The surface this binder covered was a mostly helical patch on an HPr family phosphocarrier protein from the PVC group of bacteria. Much of it was greasy, built from methionine, isoleucine, valine and alanine, with polar residues such as an arginine and a loop histidine alongside. The binder, an 86-residue minibinder, faced it with its second and third helices.

The target sequence: MPFVSRDIVVSNKLGLHARPAMQFVDLANQFASNITVRKAAIPAGANPDEQPAEDAVDADGKSVMQMIILAATEGTTLKIEAEGEDAEKAVRELAELFDSKFGEE

The starting binder: SNMTPEEIEEKHEQVKGMLKEAEDLIKELLEKVTDPATRKLLEMYKEAVKILKGQFMAAPYDPDVLESLIKTLGIALKTAYKIRAQ

Modelled complex:
Amino acid sequence: MPFVSRDIVVSNKLGLHARPAMQFVDLANQFASNITVRKAAIPAGANPDEQPAEDAVDADGKSVMQMIILAATEGTTLKIEAEGEDAEKAVRELAELFDSKFGEE
Amino acid sequence: SNMTPEEIEEKHEQVKGMLKEAEDLIKELLEKVTDPATRKLLEMYKEAVKILKGQFMAAPYDPDVLESLIKTLGIALKTAYKIRAQ
Repeated sequence: MPFVSRDIVVSNKLGLHARPAMQFVDLANQFASNITVRKAAIPAGANPDEQPAEDAVDADGKSVMQMIILAATEGTTLKIEAEGEDAEKAVRELAELFDSKFGEE
Repeated sequence: SNMTPEEIEEKHEQVKGMLKEAEDLIKELLEKVTDPATRKLLEMYKEAVKILKGQFMAAPYDPDVLESLIKTLGIALKTAYKIRAQ
């Protein structure tokens, strides 16, 4: 089974609140691949001297409640992982959704 | 969003009611349900509702926030009621 992994940065000001979480899940459910979203231990660009390491938090990308629990704020680096026939397309399109700021500021 | 001030107030009150209903129902179910997988799901929903409540408190009259909360709390309530019916 193809496996694809990509880091993305939450760039919309309000972060991964209820509305973008729903948009992500609606798109993720269009793909056959299993999708996992996880918080990196240290966010990209963060000063590690000012940030304690955090435990990784995993979410099923097809579950809106698990995506909400990530509580990812602006500037958070997330890792999108997909495994399945359409994994490459899934990661590409889901990453584009983050890059477009979910249509938000 | 195209909501009037009256519609915003109505949705604000709706979300308040949904938050209370979800909190109460999840609490009730956690007192009754013994199946470990179902308990884990309920604990997840409890945490999600806490986060959604925080989002409501931060922007309690924002039309887009209110609409999103109604949809997500609706999913939580639907699932919780399904569990209770078992």

Every structure and outcome here came from computational prediction, and none was measured at the bench. Each variant carried one mutation and was compared with its parent, the best design up to that point.

The I75S mutation, on binder helix 3, weakened predicted binding. In the parent, Ile75 rested against the target's Met22, Val64 and Met65, whereas the serine variant could not be placed on the target with confidence. A small, polar side chain probably left that greasy cluster poorly covered.

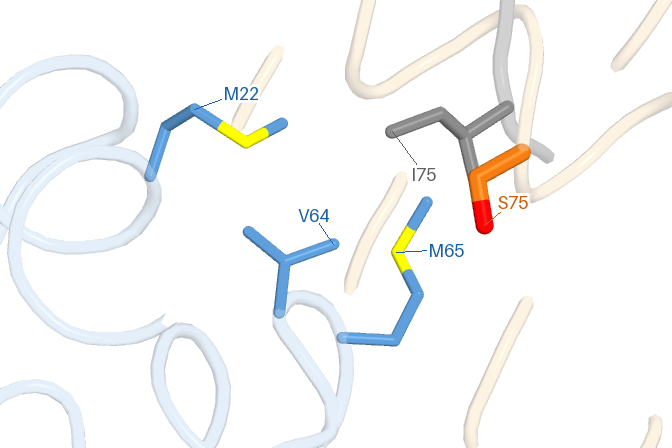
I75S, with the old side chain in gray, the new one in orange, and target Met22, Val64 and Met65 in blue. These views use one predicted model apiece and draw its polar contacts as dashes; only those that persist from model to model count as bonds in the text.

At the same position, I75K was predicted to disfavor binding, and no reliable bound arrangement emerged. Lysine has a long hydrocarbon stem, but it ends in a charge, which would presumably be costly to bury among the target's methionines and valine.

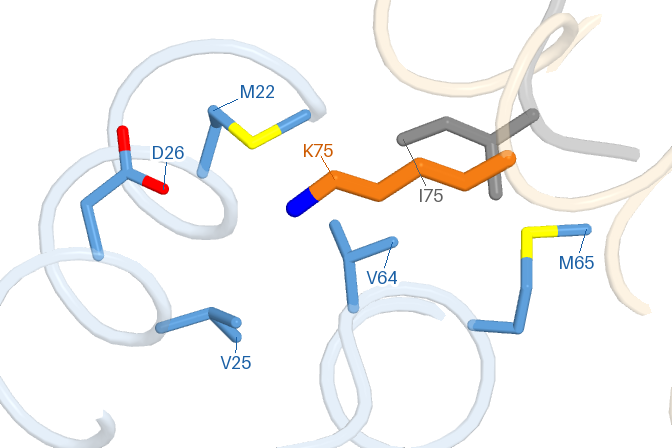
I75K beside target Met22, Val25, Asp26, Val64 and Met65.

The I75F variant showed poorer computed binding, with its placement on the target left uncertain. Phenylalanine is as much at home in a greasy setting as isoleucine, so hydrophobicity alone was apparently not enough. Its broad, rigid ring may have been the wrong shape for the space.

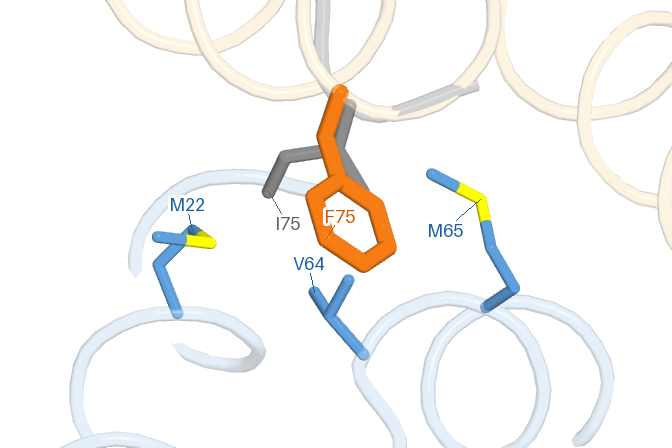
I75F laid onto the parent's pose, with target Met22, Val64 and Met65.

The binder with A76M was expected to bind far less avidly than the parent. Ala76, next along helix 3, had sat against target Met65, and the mutation left no trustworthy complex. Alanine lets a helix approach its partner closely, and a longer side chain probably crowded that approach.

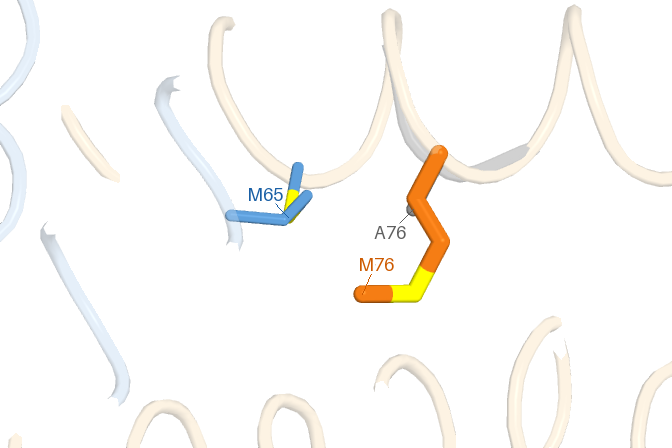
A76M superimposed on the parent's pose, next to target Met65.

The consequence of S68Y was weaker predicted binding. The binder's Ser68, earlier on helix 3, had nestled against target Ala18 and Arg19. With tyrosine there, the binding geometry became uncertain, perhaps because a spot that suited serine had little room for an aromatic ring.

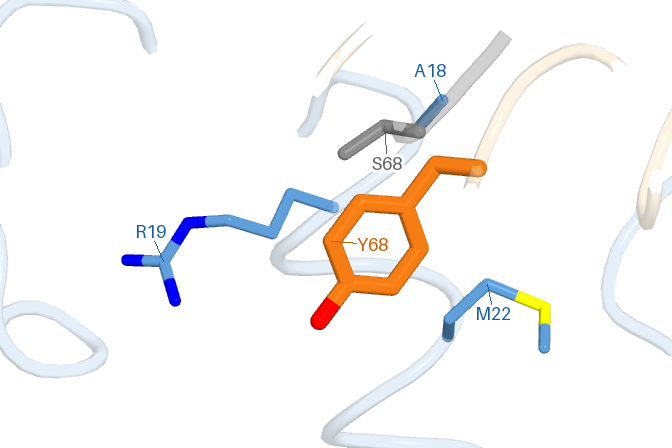
S68Y near target Ala18, Arg19 and Met22.

On binder helix 2, I51E strongly disfavored modelled binding. Ile51 had leaned on the target's Ile68 and Ile69, and the glutamate variant found no convincing way to dock. The likely cost was pressing a carboxylate against hydrocarbon that could not replace the water around it.

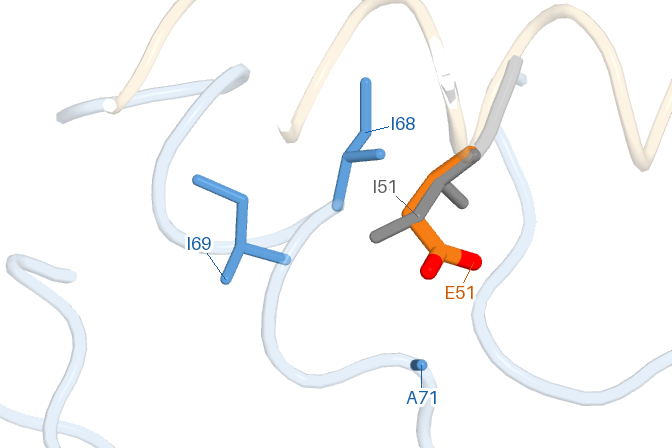
I51E laid onto the parent's pose, with target Ile68, Ile69 and Ala71.

The I75L variant showed poorer predicted binding. The parent's packing against target Met22, Val64 and Met65 gave way to an unresolved placement. Leucine matches isoleucine in size and differs in where it branches, which suggests that this helix 3 position was sensitive to exact shape.

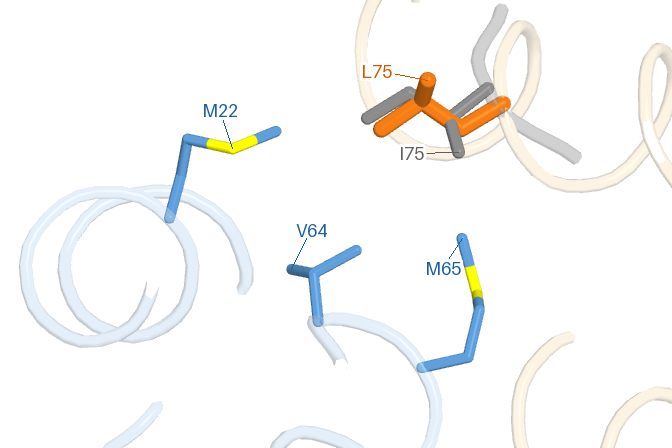
I75L among target Met22, Val64 and Met65.

With L52Q, the binder was expected to bind about as avidly as the parent. Leu52 on helix 2 had contacted target Ile68, while the glutamine met target Met65 in a different binding arrangement. The tie therefore did not show that the two side chains did the same job. The starting design remained the parent.

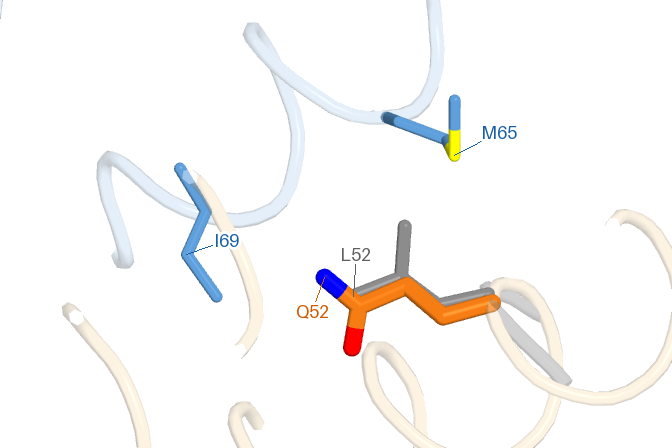
L52Q with target Met65 and Ile69, the old binder laid onto the new pose.

The M44Q mutation strengthened predicted binding. Met44 on binder helix 2 had touched target Gln66 and Ile69, and the glutamine kept only the Ile69 contact. An amide may suit a partly exposed position, but the contacts alone did not explain the gain. M44Q was carried forward into the new parent.

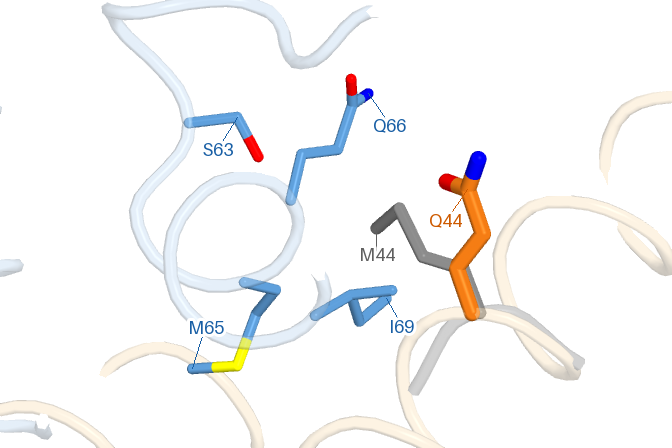
M44Q beside target Ser63, Met65, Gln66 and Ile69.

Farther along helix 2, Q55W heavily disfavored computed binding. The binder's Gln55 had lain against target His17 and formed a hydrogen bond to the backbone of target Ala18. Tryptophan yielded no dependable complex, probably because its bulky ring could not reproduce the slim amide's hydrogen bond.

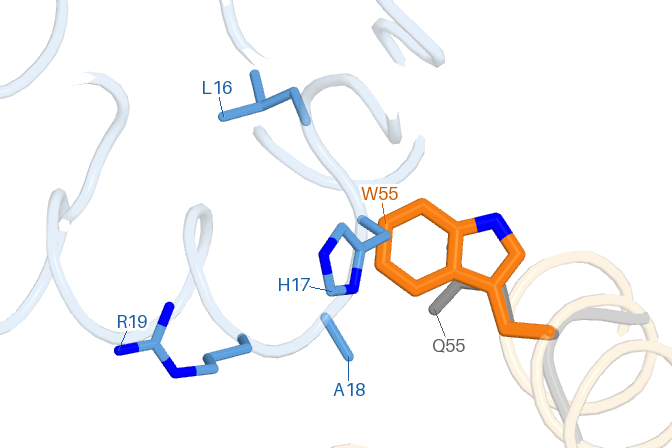
Q55W overlaid on the parent's pose, with target Leu16, His17, Ala18 and Arg19.

The A76H variant showed much poorer modelled binding. Where the binder's alanine had fitted against target Met65, histidine left the docking in doubt. As with methionine at this position, excess bulk was the simplest explanation, and the ring's polarity may have added to the cost.

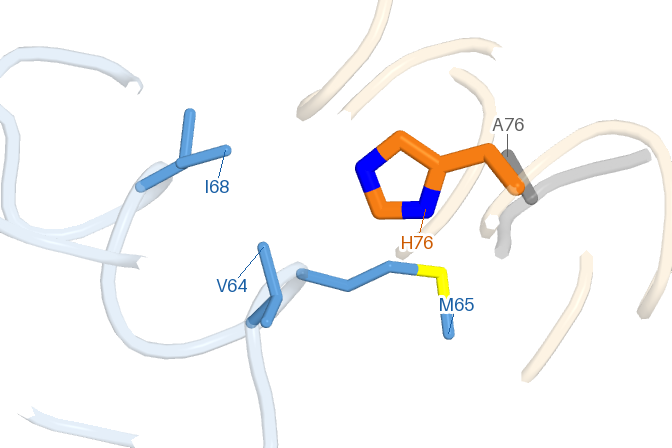
A76H near target Val64, Met65 and Ile68.

The binder with S68E was predicted to bind less avidly than the parent. Glutamate only grazed target Ala18 and Arg19, where serine had sat snugly. The binder also shifted, and its Thr72 lost contact with target Ile68. A nearby arginine might seem to invite an acid, but this position appeared to prefer something small.

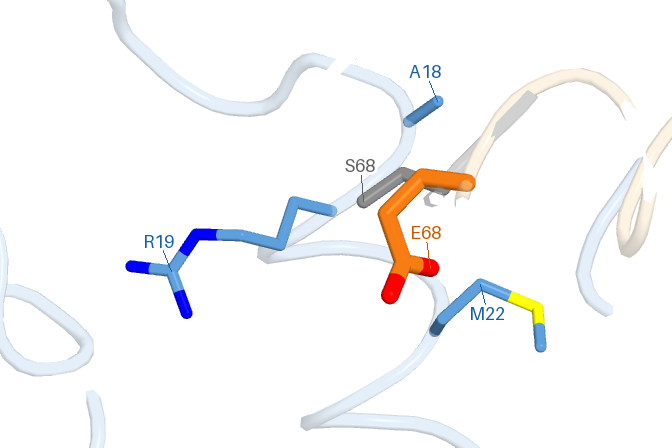
S68E alongside target Ala18, Arg19 and Met22.

The result of V65L was stronger predicted binding. The binder's Val65, on helix 3, had made no consistent contact with the target, and leucine just brushed target His17 and Ala18. Extra reach or leucine's greater preference for helices may have helped, though such faint contacts could not settle the cause. V65L joined M44Q in the parent.

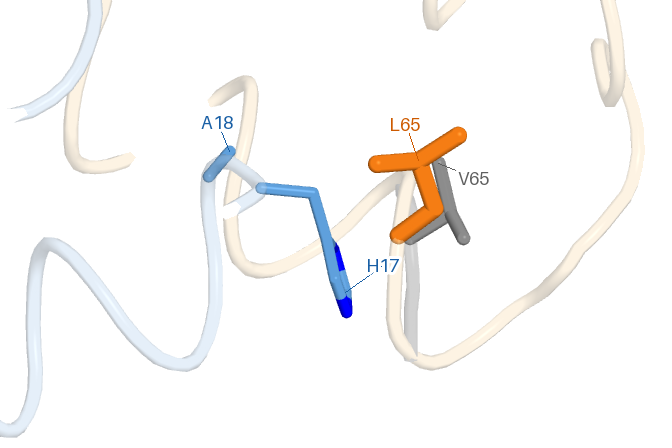
V65L with target His17 and Ala18.

Back on helix 2, L52M disfavored binding in the prediction. In the current parent, Leu52 touched target Ala18 and Ile68. Methionine kept Ile68 but traded Ala18 for target Met65. Leucine's branched shape may have fitted this arrangement better, although the earlier tie with glutamine, docked differently, argued against a strict need for it.

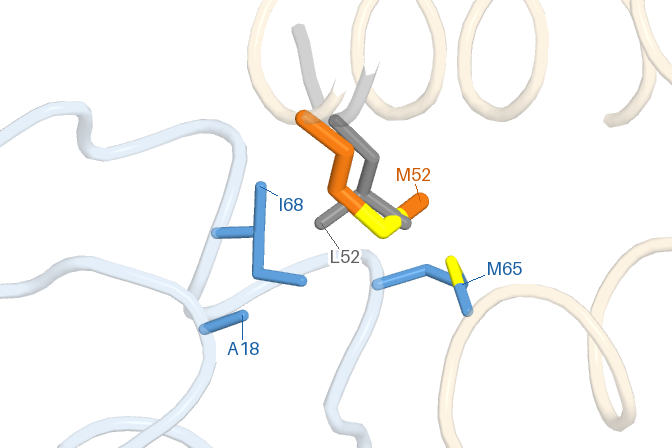
L52M among target Ala18, Met65 and Ile68.

The I75Y variant showed poorer computed binding. The binder's isoleucine had spanned target Met22, Val64 and Met65, but tyrosine held on to Met22 alone. Like the other replacements at this position, it seemed unable to match the way isoleucine's compact, branched side chain fitted the whole cluster.

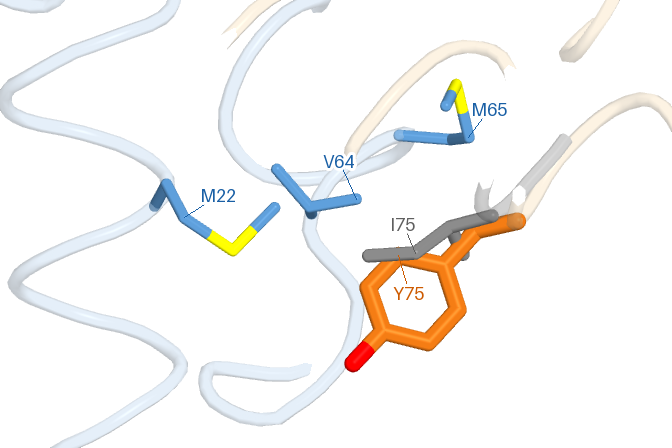
I75Y beside target Met22, Val64 and Met65.

With Q55T, the binder was expected to bind far less avidly than the parent. Threonine made no lasting contact, giving up both target His17 and the hydrogen bond to the Ala18 backbone. The binder moved as well: its Thr72 came away from target Met22 and Ile68, and its Ile75 from Met22. Threonine is polar but was probably too short for a bond that seemed to help align the interface.

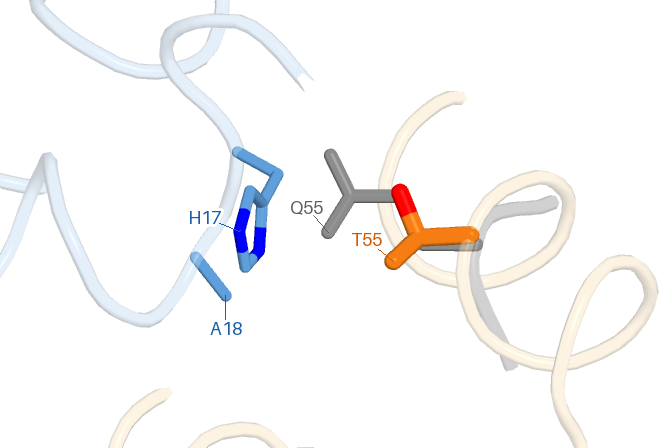
Q55T near target His17 and Ala18.

The K71R mutation led to stronger modelled binding. Lys71 on binder helix 3 had no regular partner on the target, whereas arginine lay against target Met22 and formed a salt bridge with target Asp26. The charge was unchanged, so the benefit likely came from arginine's longer reach and flat guanidinium group, which pairs well with a carboxylate. The parent now carried M44Q/V65L/K71R.

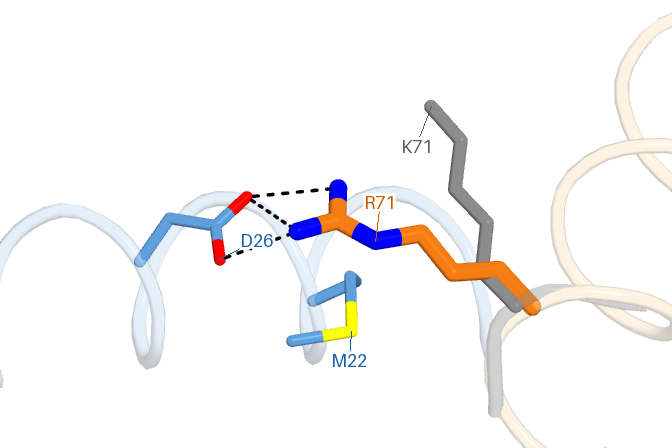
K71R with target Met22 and Asp26.

Tried again in this newer parent, A76M strongly disfavored predicted binding. Methionine touched target Met65, as alanine had, but its neighbors' contacts changed. The binder's Thr72 gained target Met65 while losing Met22 and Ile68, and the binder's Ile75 lost Met65. The larger side chain apparently kept its own contact at the expense of the packing around it.

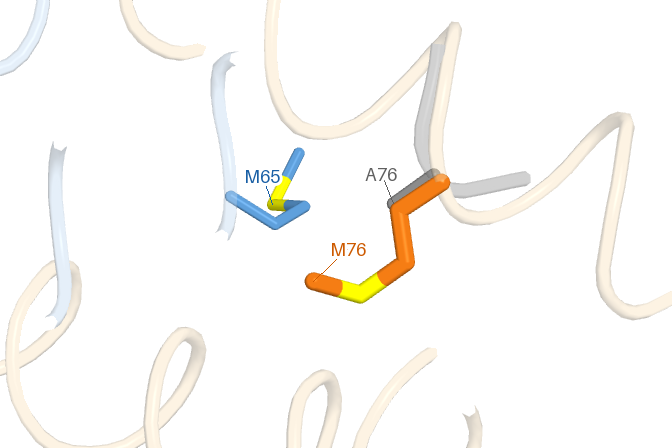
A76M against target Met65.

The T72I variant showed better predicted binding. In the parent, Thr72 on helix 3 contacted target Met22, Val64 and Ile68. Isoleucine kept Met22 and Val64, gave up Ile68 and added target Ala18 and Met65, while the binder's Ala48 picked up target Ile68. Isoleucine branches like threonine but has no hydroxyl, which probably suited these nonpolar surroundings. The mutation was kept.

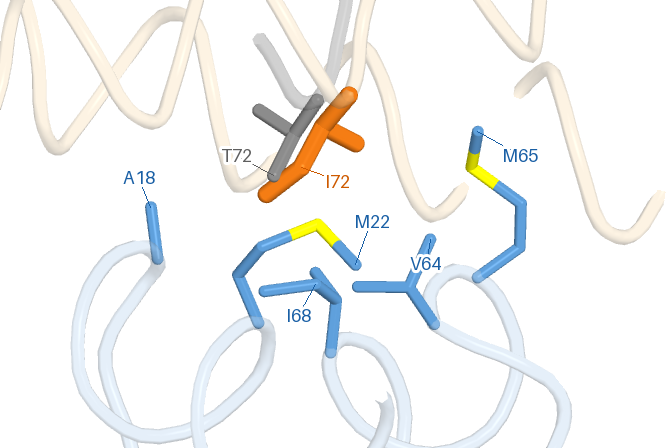
T72I surrounded by target Ala18, Met22, Val64, Met65 and Ile68.

The best design of the series was M44Q/V65L/K71R/T72I. Its interface was modelled with confidence, and its predicted binding was far better than that of the starting binder.

Its sequence: SNMTPEEIEEKHEQVKGMLKEAEDLIKELLEKVTDPATRKLLEQYKEAVKILKGQFMAAPYDPDLLESLIRILGIALKTAYKIRAQ

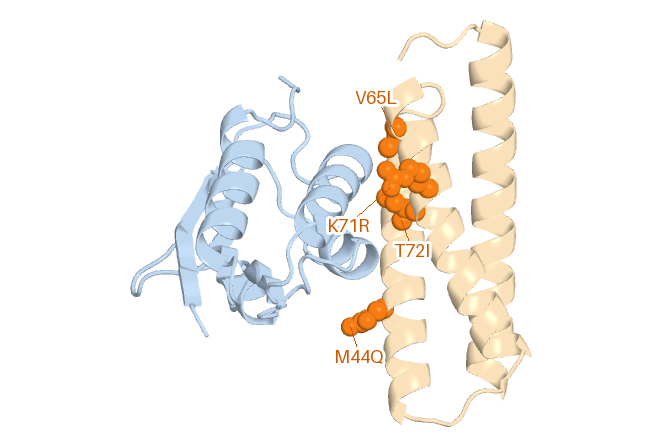
The whole final complex, with the target in pale blue, the binder in pale orange and the M44Q/V65L/K71R/T72I side chains as orange spheres.

For this target, the predictions favored a closely fitted hydrophobic center. On binder helix 3, that meant isoleucines at positions 72 and 75, over target Met22 and Met65, and small residues at positions 68 and 76, where serine and alanine beat every larger replacement tried. On helix 2, the binder's Ala48, Ile51 and Leu52 gathered around target Ile68. The binder's Tyr45, Glu47 and Asp64 also touched the target in the final complex, but like Ala48 they were never varied, so their preferences remained untested.

Around that center, the predictions favored polar side chains long enough to reach specific partners: binder Gln55 for the backbone of target Ala18, and binder Arg71 for target Asp26. They also preferred glutamine at binder position 44 and leucine at 65, for less clear reasons. The binder changes most worth avoiding were added bulk at position 76, an acid at 51, and exchanging Gln55 for a much shorter or bulkier residue. Every replacement tried for Ile75 also lowered predicted binding, even leucine, so a side chain's shape appeared to matter on this surface along with its greasiness.